# Editing a minibinder against a DUF3143 protein

The target is a DUF3143 domain-containing protein from the Terrabacteria group.

Target sequence: MSLPTADTPLYNHPLPALEEWLKDLGCQQDSEQLHCWSITTSNWQAEISLEVEEIVVSYLNAAEGKRDLSRSFPYSLSREDVEAAVFSGP

Starting binder: MIKIKGKKVEIEVRGFTVLVDLDEKTMTVIDENGNEEVFYLEYEKDPNTYEFYGNPDNYWVNGYIQVDPKTKEPKRVYYMFPRKPLQ

Computed backbone of the complex, before any changes:
């Protein structure tokens, strides 16, 4: 499936396109909670959850005291903006 | 809120009602004003998982329905409702 253009809001992506986007960026889908994704890079690790009204990203051990750092992004943002914000790391 | 009966799933969220029928392979979206739109389910993710999505007027209703392998009845439902704000 080809992705919508990168400036397309995420809410204008069908679910298979969101899945392909995350797979292309190196994320892995959880086998039981299908809305949950994870990624490990050389510099950071995150869990990405496709929640009902927003995307929630939790960067593991990235906050003070080795706590997780969470960010959320509404689906009204473009794919390119969310990609830049999320995959630049904590 | 999610209600499951047989091979049907009802999801109520933010005044919308979403009715998924795995036998007819349809998704019916009813907005807060009672307007209906019907979509056809086009994809299965694997033999026991259905994926549903729609594109009515630039918003998407998306989700997963995992079924029991023997009965094929829905057992786990997850949805996203990333409604585009009206202008």
């Amino acid at each position: 499936m080809s992705l919508p253009t990168a400036d397309t809001p995420l809410y204008n992506h069908p679910l298979p396109a969101l899945e392909e986007w995350l797979k292309d960026l190196g994320c892995q889908q959880d086998s039981e909670q299908l809305h949950c994704w994870s990624i490990t890079t050389s510099n950071w690790q995150a869990e990405i959850s496709l929640e009902v009204e927003e995307i929630v990203v939790s960067y593991l051990n990235a906050a003070e005291g080795k706590r997780d750092l969470s960010r959320s992004f509404p689906y009204s943002l473009s794919r390119e903006d969310v990609e830049a914000a999320v995959f630049s790391g904590p | 809120m999610i209600k499951i009966k047989g091979k049907k799933v009802e999801i109520e969220v933010r005044g919308f009602t979403v009715l998924v029928d795995l036998d007819e392979k349809t998704m019916t979206v009813i907005d807060e004003n009672g307007n209906e739109e019907v979509f056809y389910l086009e994809y299965e993710k694997d033999p026991n998982t259905y994926e549903f999505y729609g594109n009515p007027d630039n918003y998407w209703v998306n989700g997963y329905i995992q079924v029991d392998p023997k009965t094929k009845e829905p057992k786990r439902v997850y949805y996203m409702f990333p409604r585009k704000p009206l202008q």

Every structure and outcome here is a computer prediction, and none has been measured in a lab.

## Strands along the binding face

What does V13M do on the binder's second strand, where valine has no lasting contact with the target?

Computed binding stays about level, so the starting design remains the running best. Methionine finds no steady partner either, which suggests that this position lies outside the interface.

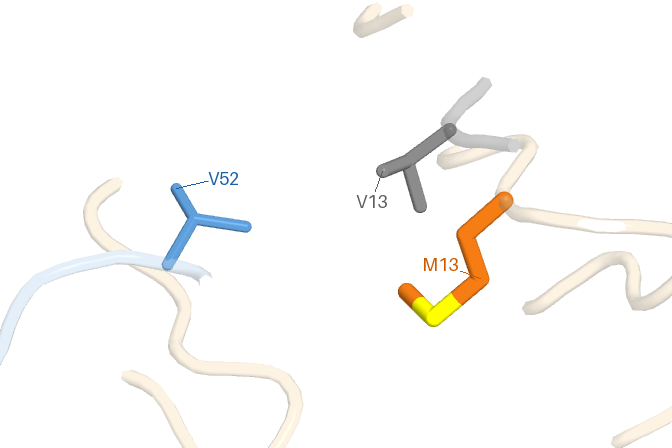
V13M is shown with target V52, the old side chain in gray, the new one in orange and the target in blue. Throughout, dashed lines are the polar contacts of just the one model drawn; only those that persist from model to model count as bonds in the text.

Binder G63 on strand 7 only grazes target L15, as R76 on strand 8 does target E32. How does G63Y+R76K fare?

The pair is expected to hurt and is dropped. Tyrosine adds bulk but still only grazes L15, and lysine holds no steady contact. Neither edit can be blamed separately.

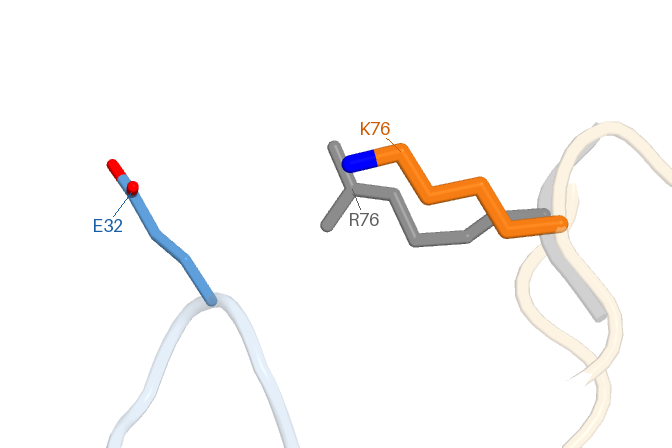
R76K is shown with target E32.

On strand 6, binder E51 rests against target L15 and P16, close to the like charge of E19. What follows from E51A?

Predicted binding hardly moves, and E51 stays. Alanine merely brushes L15, while binder Y78 picks up target Q33. Relief from charge repulsion may offset the lost packing.

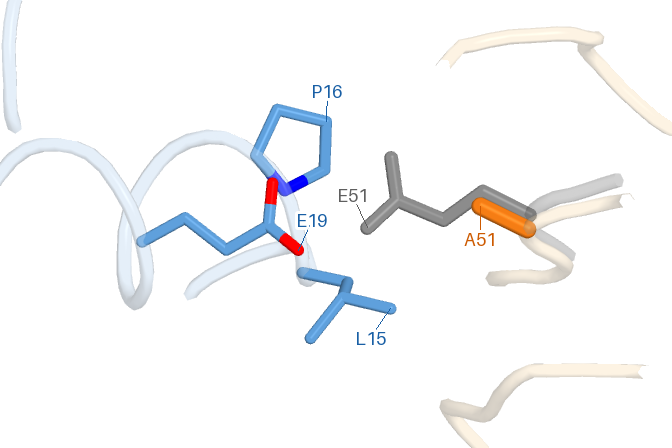
E51A appears with target L15, P16 and E19.

Binder W60 on strand 7 covers target N12, H13 and P14 and hydrogen-bonds to the N12 backbone. What is the effect of W60V?

The modelled interaction is about as strong as before, and the edit is not kept. Valine makes no steady contact, so the large ring seems dispensable in this design.

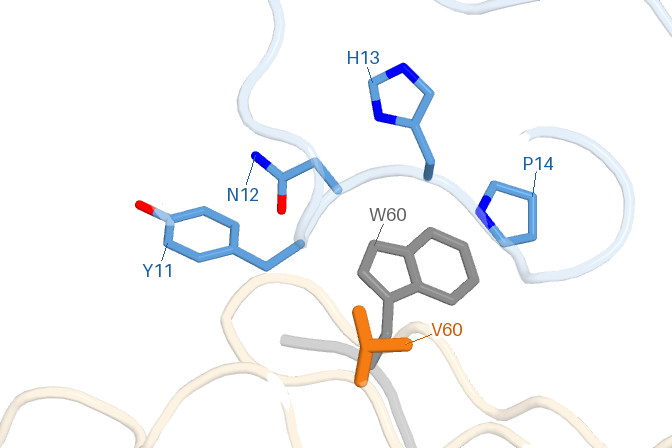
W60V is drawn with target Y11, N12, H13 and P14.

## The patches around target L34 and V52

Also on strand 7, binder Y64 lies against target L15, E19 and L34, with hydrogen bonds to E19 and Q29. What does Y64T do?

Computed binding is essentially unchanged, and the running best stands. Threonine retains only L34. New packing of binder Y78 against target Q33, and of binder M80 against target L18, may compensate.

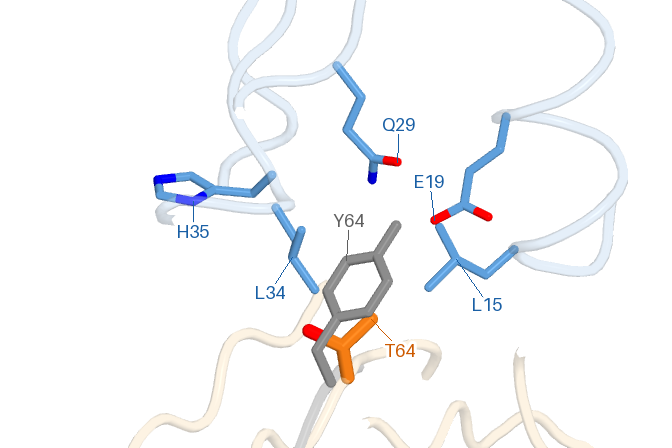
Y64T is shown with target L15, E19, Q29 and L34.

What about G63N+Y64R, which replaces that same tyrosine and the glycine that grazes target L15?

This is a predicted loss, and both edits are discarded. The binder cannot be placed reliably on the target, so there are no new contacts to explain the result.

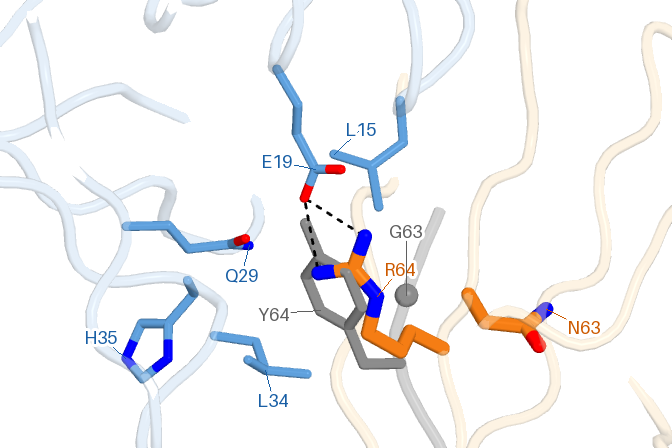
G63N+Y64R appears with target L15, E19, Q29 and L34.

Binder loop residue R14 leans on target E53 and forms a salt bridge with it. How does R14K compare?

It makes little predicted difference, so arginine stays. Lysine gives up the packing but preserves the salt bridge, suggesting that either positive side chain can serve.

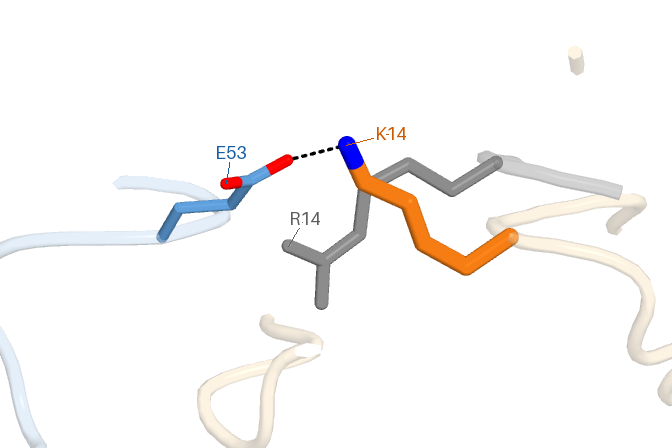
R14K is drawn with target E53.

From strand 8, binder M80 nestles against target L15 and L50. What happens with M80V?

Computed binding goes down, and methionine is retained. V80 has a backbone hydrogen bond to target V52 but packs against neither leucine, and binder Y79 loses its packing with V52. The short, branched side chain probably cannot reach across this hydrophobic patch.

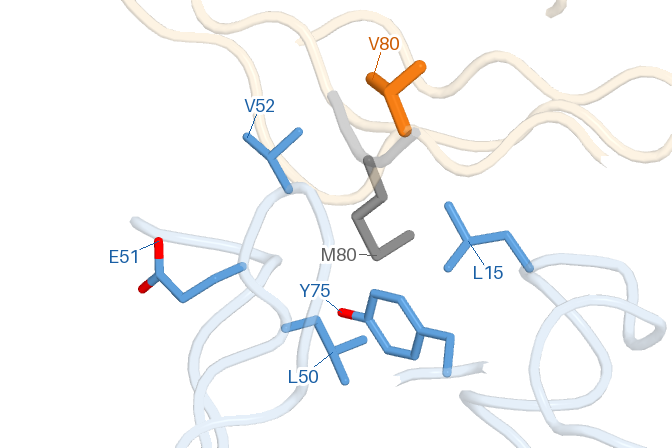
M80V is shown with target L15, L50, V52 and Y75.

Y64F removes the hydroxyl through which binder Y64 bonds to target E19 and Q29. What is the outcome?

The modelled interaction gets weaker, and Y64 remains. Phenylalanine still meets target L15 and L34 but loses E19 and Q29. Threonine lost those bonds without a penalty, so they cannot be the whole explanation. Perhaps a bulky group beside these polar residues is costly unless it can bond to them.

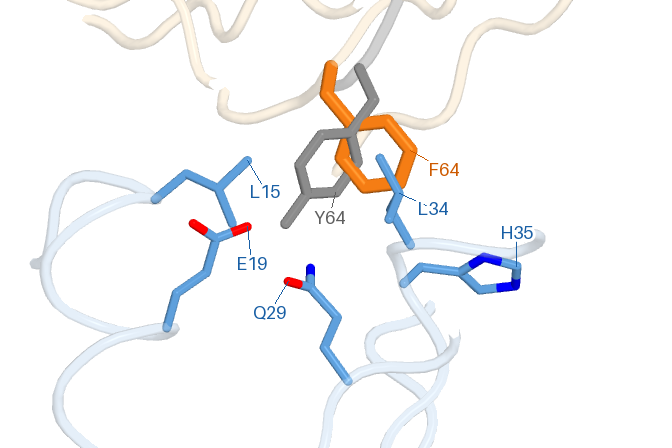
Y64F appears with target L15, E19, Q29 and L34.

## Loops and neighbouring strands

Binder loop residue K84 makes only glancing contact with target Y11. What does K84V bring?

It brings a predicted gain and joins the running best. Valine just brushes target E53, binder Y78 gains target Q33, and binder P85 leaves Y11. These small shifts do not clearly explain the gain.

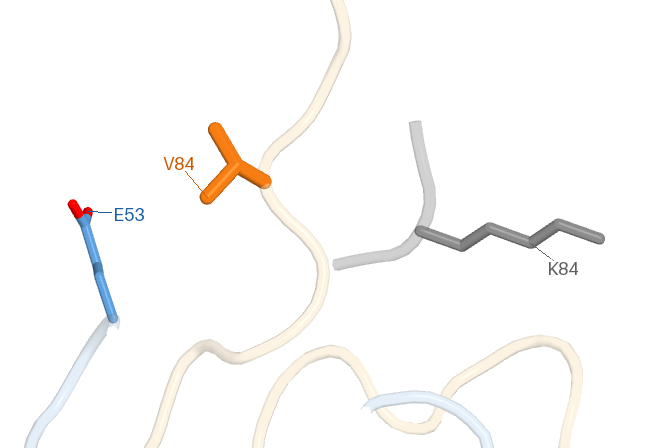
K84V is shown with target E53, the old binder overlaid on the new pose.

Binder R14 still pairs with target E53, while F52 on strand 6 scarcely reaches target L15. How does R14L+F52R turn out?

Computed binding falls sharply, and the pair is rejected. No dependable bound arrangement emerges. Leucine cannot form the salt bridge, and arginine puts a charge in place of a hydrophobic ring, so either or both could be responsible.

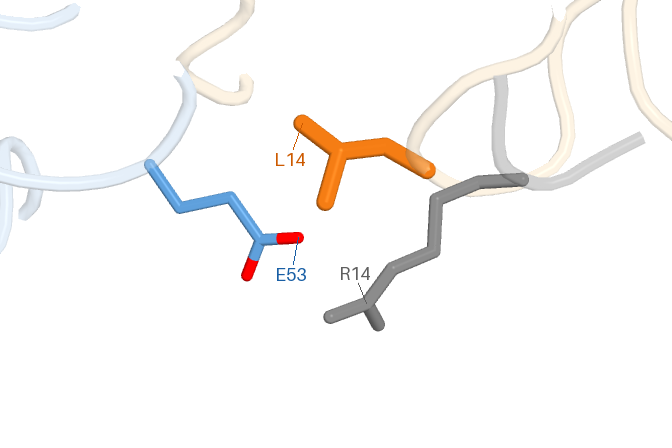
R14L is drawn with target E53.

Y64M+R83M replaces the tyrosine bonded to target E19 and Q29, along with a strand 8 arginine that skims target Y11. What results?

The edits are expected to hurt and are left behind. M64 touches target L15 and L34 without the hydrogen bonds, and M83 has no steady partner. The resemblance to Y64F points toward position 64, though R83M may contribute.

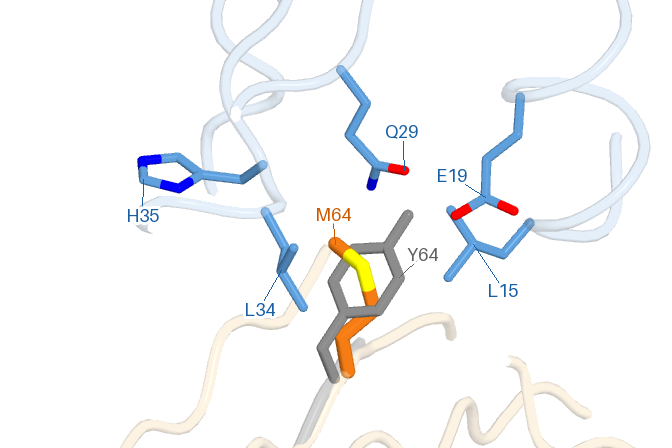
Y64M appears with target L15, E19, Q29 and L34.

## The target stretch from Y11 to P16

On strand 7, binder Y59 lightly touches target Y11 and N12. What does Y59S do?

Computed binding goes up, and serine is carried forward. It has no steady contact itself, but binder P56 now meets target P14, binder R83 hydrogen-bonds to target N12, and binder V84 settles against target E53. Removing the ring may let nearby residues sit closer.

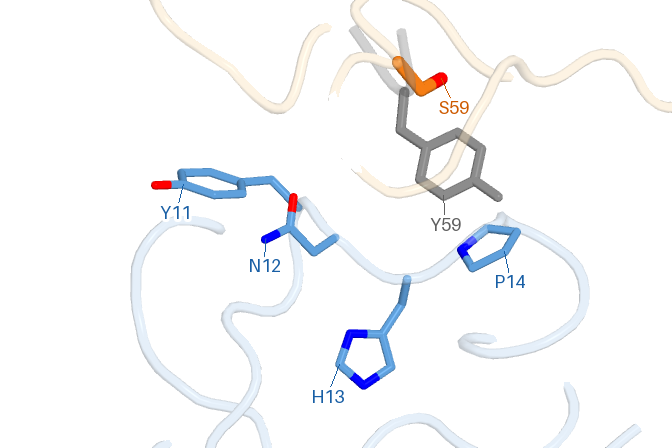
Y59S is shown with target Y11, N12, H13 and P14.

Binder loop residue N55 has no steady contact, P82 on strand 8 sits against target Y11 and Y75, and binder V84 rests on target E53. What comes of N55L+P82A+V84K?

The modelled interaction gets stronger, giving a new running best. L55 reaches target N12, A82 keeps only Y11, and the restored K84 lies on Y11 and hydrogen-bonds to N12. Binder W60 gains packing with target Y11 and L18 and a bond to the H13 backbone, while binder P56 and R83 lose contacts. Since removing K84 was favorable earlier, its value may depend on its neighbours, but no edit can be credited alone.

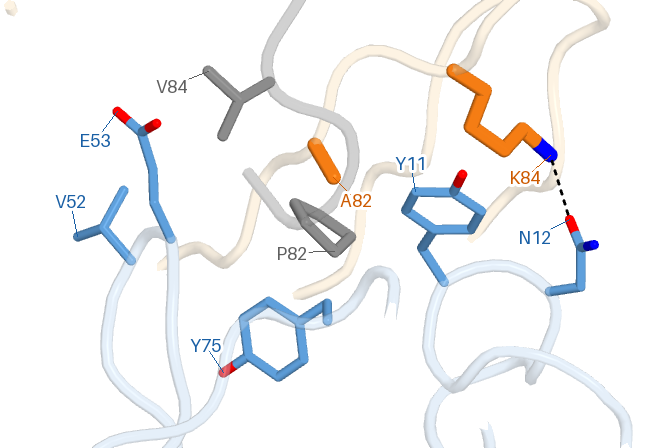
P82A+V84K is drawn with target Y11, N12, E53 and Y75.

Binder Y53 on strand 6 spans target P14, L15 and P16, binder L55 touches target N12, and F81 on strand 8 pairs backbones with target V52. How does Y53F+L55Y+F81V fare?

The predicted loss is large, and the running best is unchanged. F53 loses L15, yet V81 keeps the backbone bond, and Y55 covers target N12, H13 and P14 while bonding to the H13 backbone. The contacts do not account for so steep a drop.

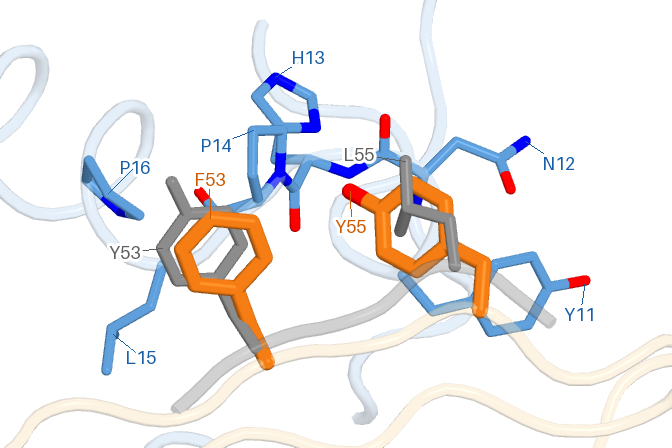
Y53F+L55Y appears with target residues Y11 through P16.

Binder S59 has no steady partner, and G63 still only grazes target L15. What does S59Y+G63M do?

The pair is expected to help and becomes the running best. Y59 makes no steady contact and M63 only skims L15, but binder Y43 gains target P16, and binder L55 extends over target H13 and P14. The effect may be indirect, through the way the binder's sheet sits, and cannot be assigned to either edit.

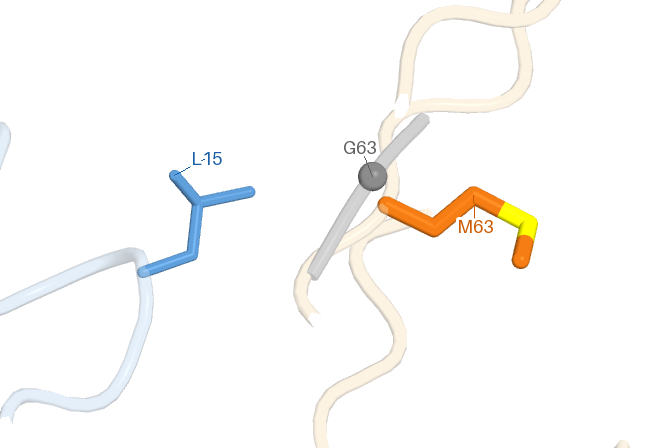
G63M is shown with target L15.

## The whole interface

The overall best design carries N55L+G63M+P82A, with positions 59 and 84 back at their starting residues. Its predicted binding is far better than that of the start, and its interface is modelled with confidence.

Final binder: MIKIKGKKVEIEVRGFTVLVDLDEKTMTVIDENGNEEVFYLEYEKDPNTYEFYGLPDNYWVNMYIQVDPKTKEPKRVYYMFARKPLQ

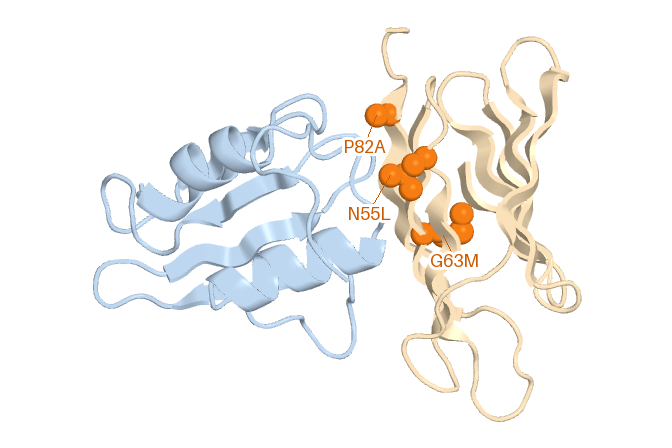
The final complex shows the target in pale blue, the binder in pale orange and the side chains that differ from the start as orange spheres.

The predictions favor a binder sheet that covers the target's hydrophobic residues. A long nonpolar side chain at binder position 80 reaches target L15 and L50, binder Y53 covers target P14 and P16, and the backbone of binder F81 pairs with target V52. Binder Y64 combines packing with hydrogen bonds, although a small threonine is tolerated there.

At the edges, the favored design sets positive residues against the target's acids, with arginine or lysine at binder position 14 facing E53 and binder K45 facing E19. Binder L55, A82 and K84 suit the target's Y11 to P14 loop as a group, and binder M63 is favored together with Y59.

The predictions argue against valine at binder position 80 and phenylalanine, and possibly methionine, at 64. They also disfavor G63Y+R76K and G63N+Y64R, and most strongly R14L+F52R and Y53F+L55Y+F81V, though the share of each edit in those combinations is unknown.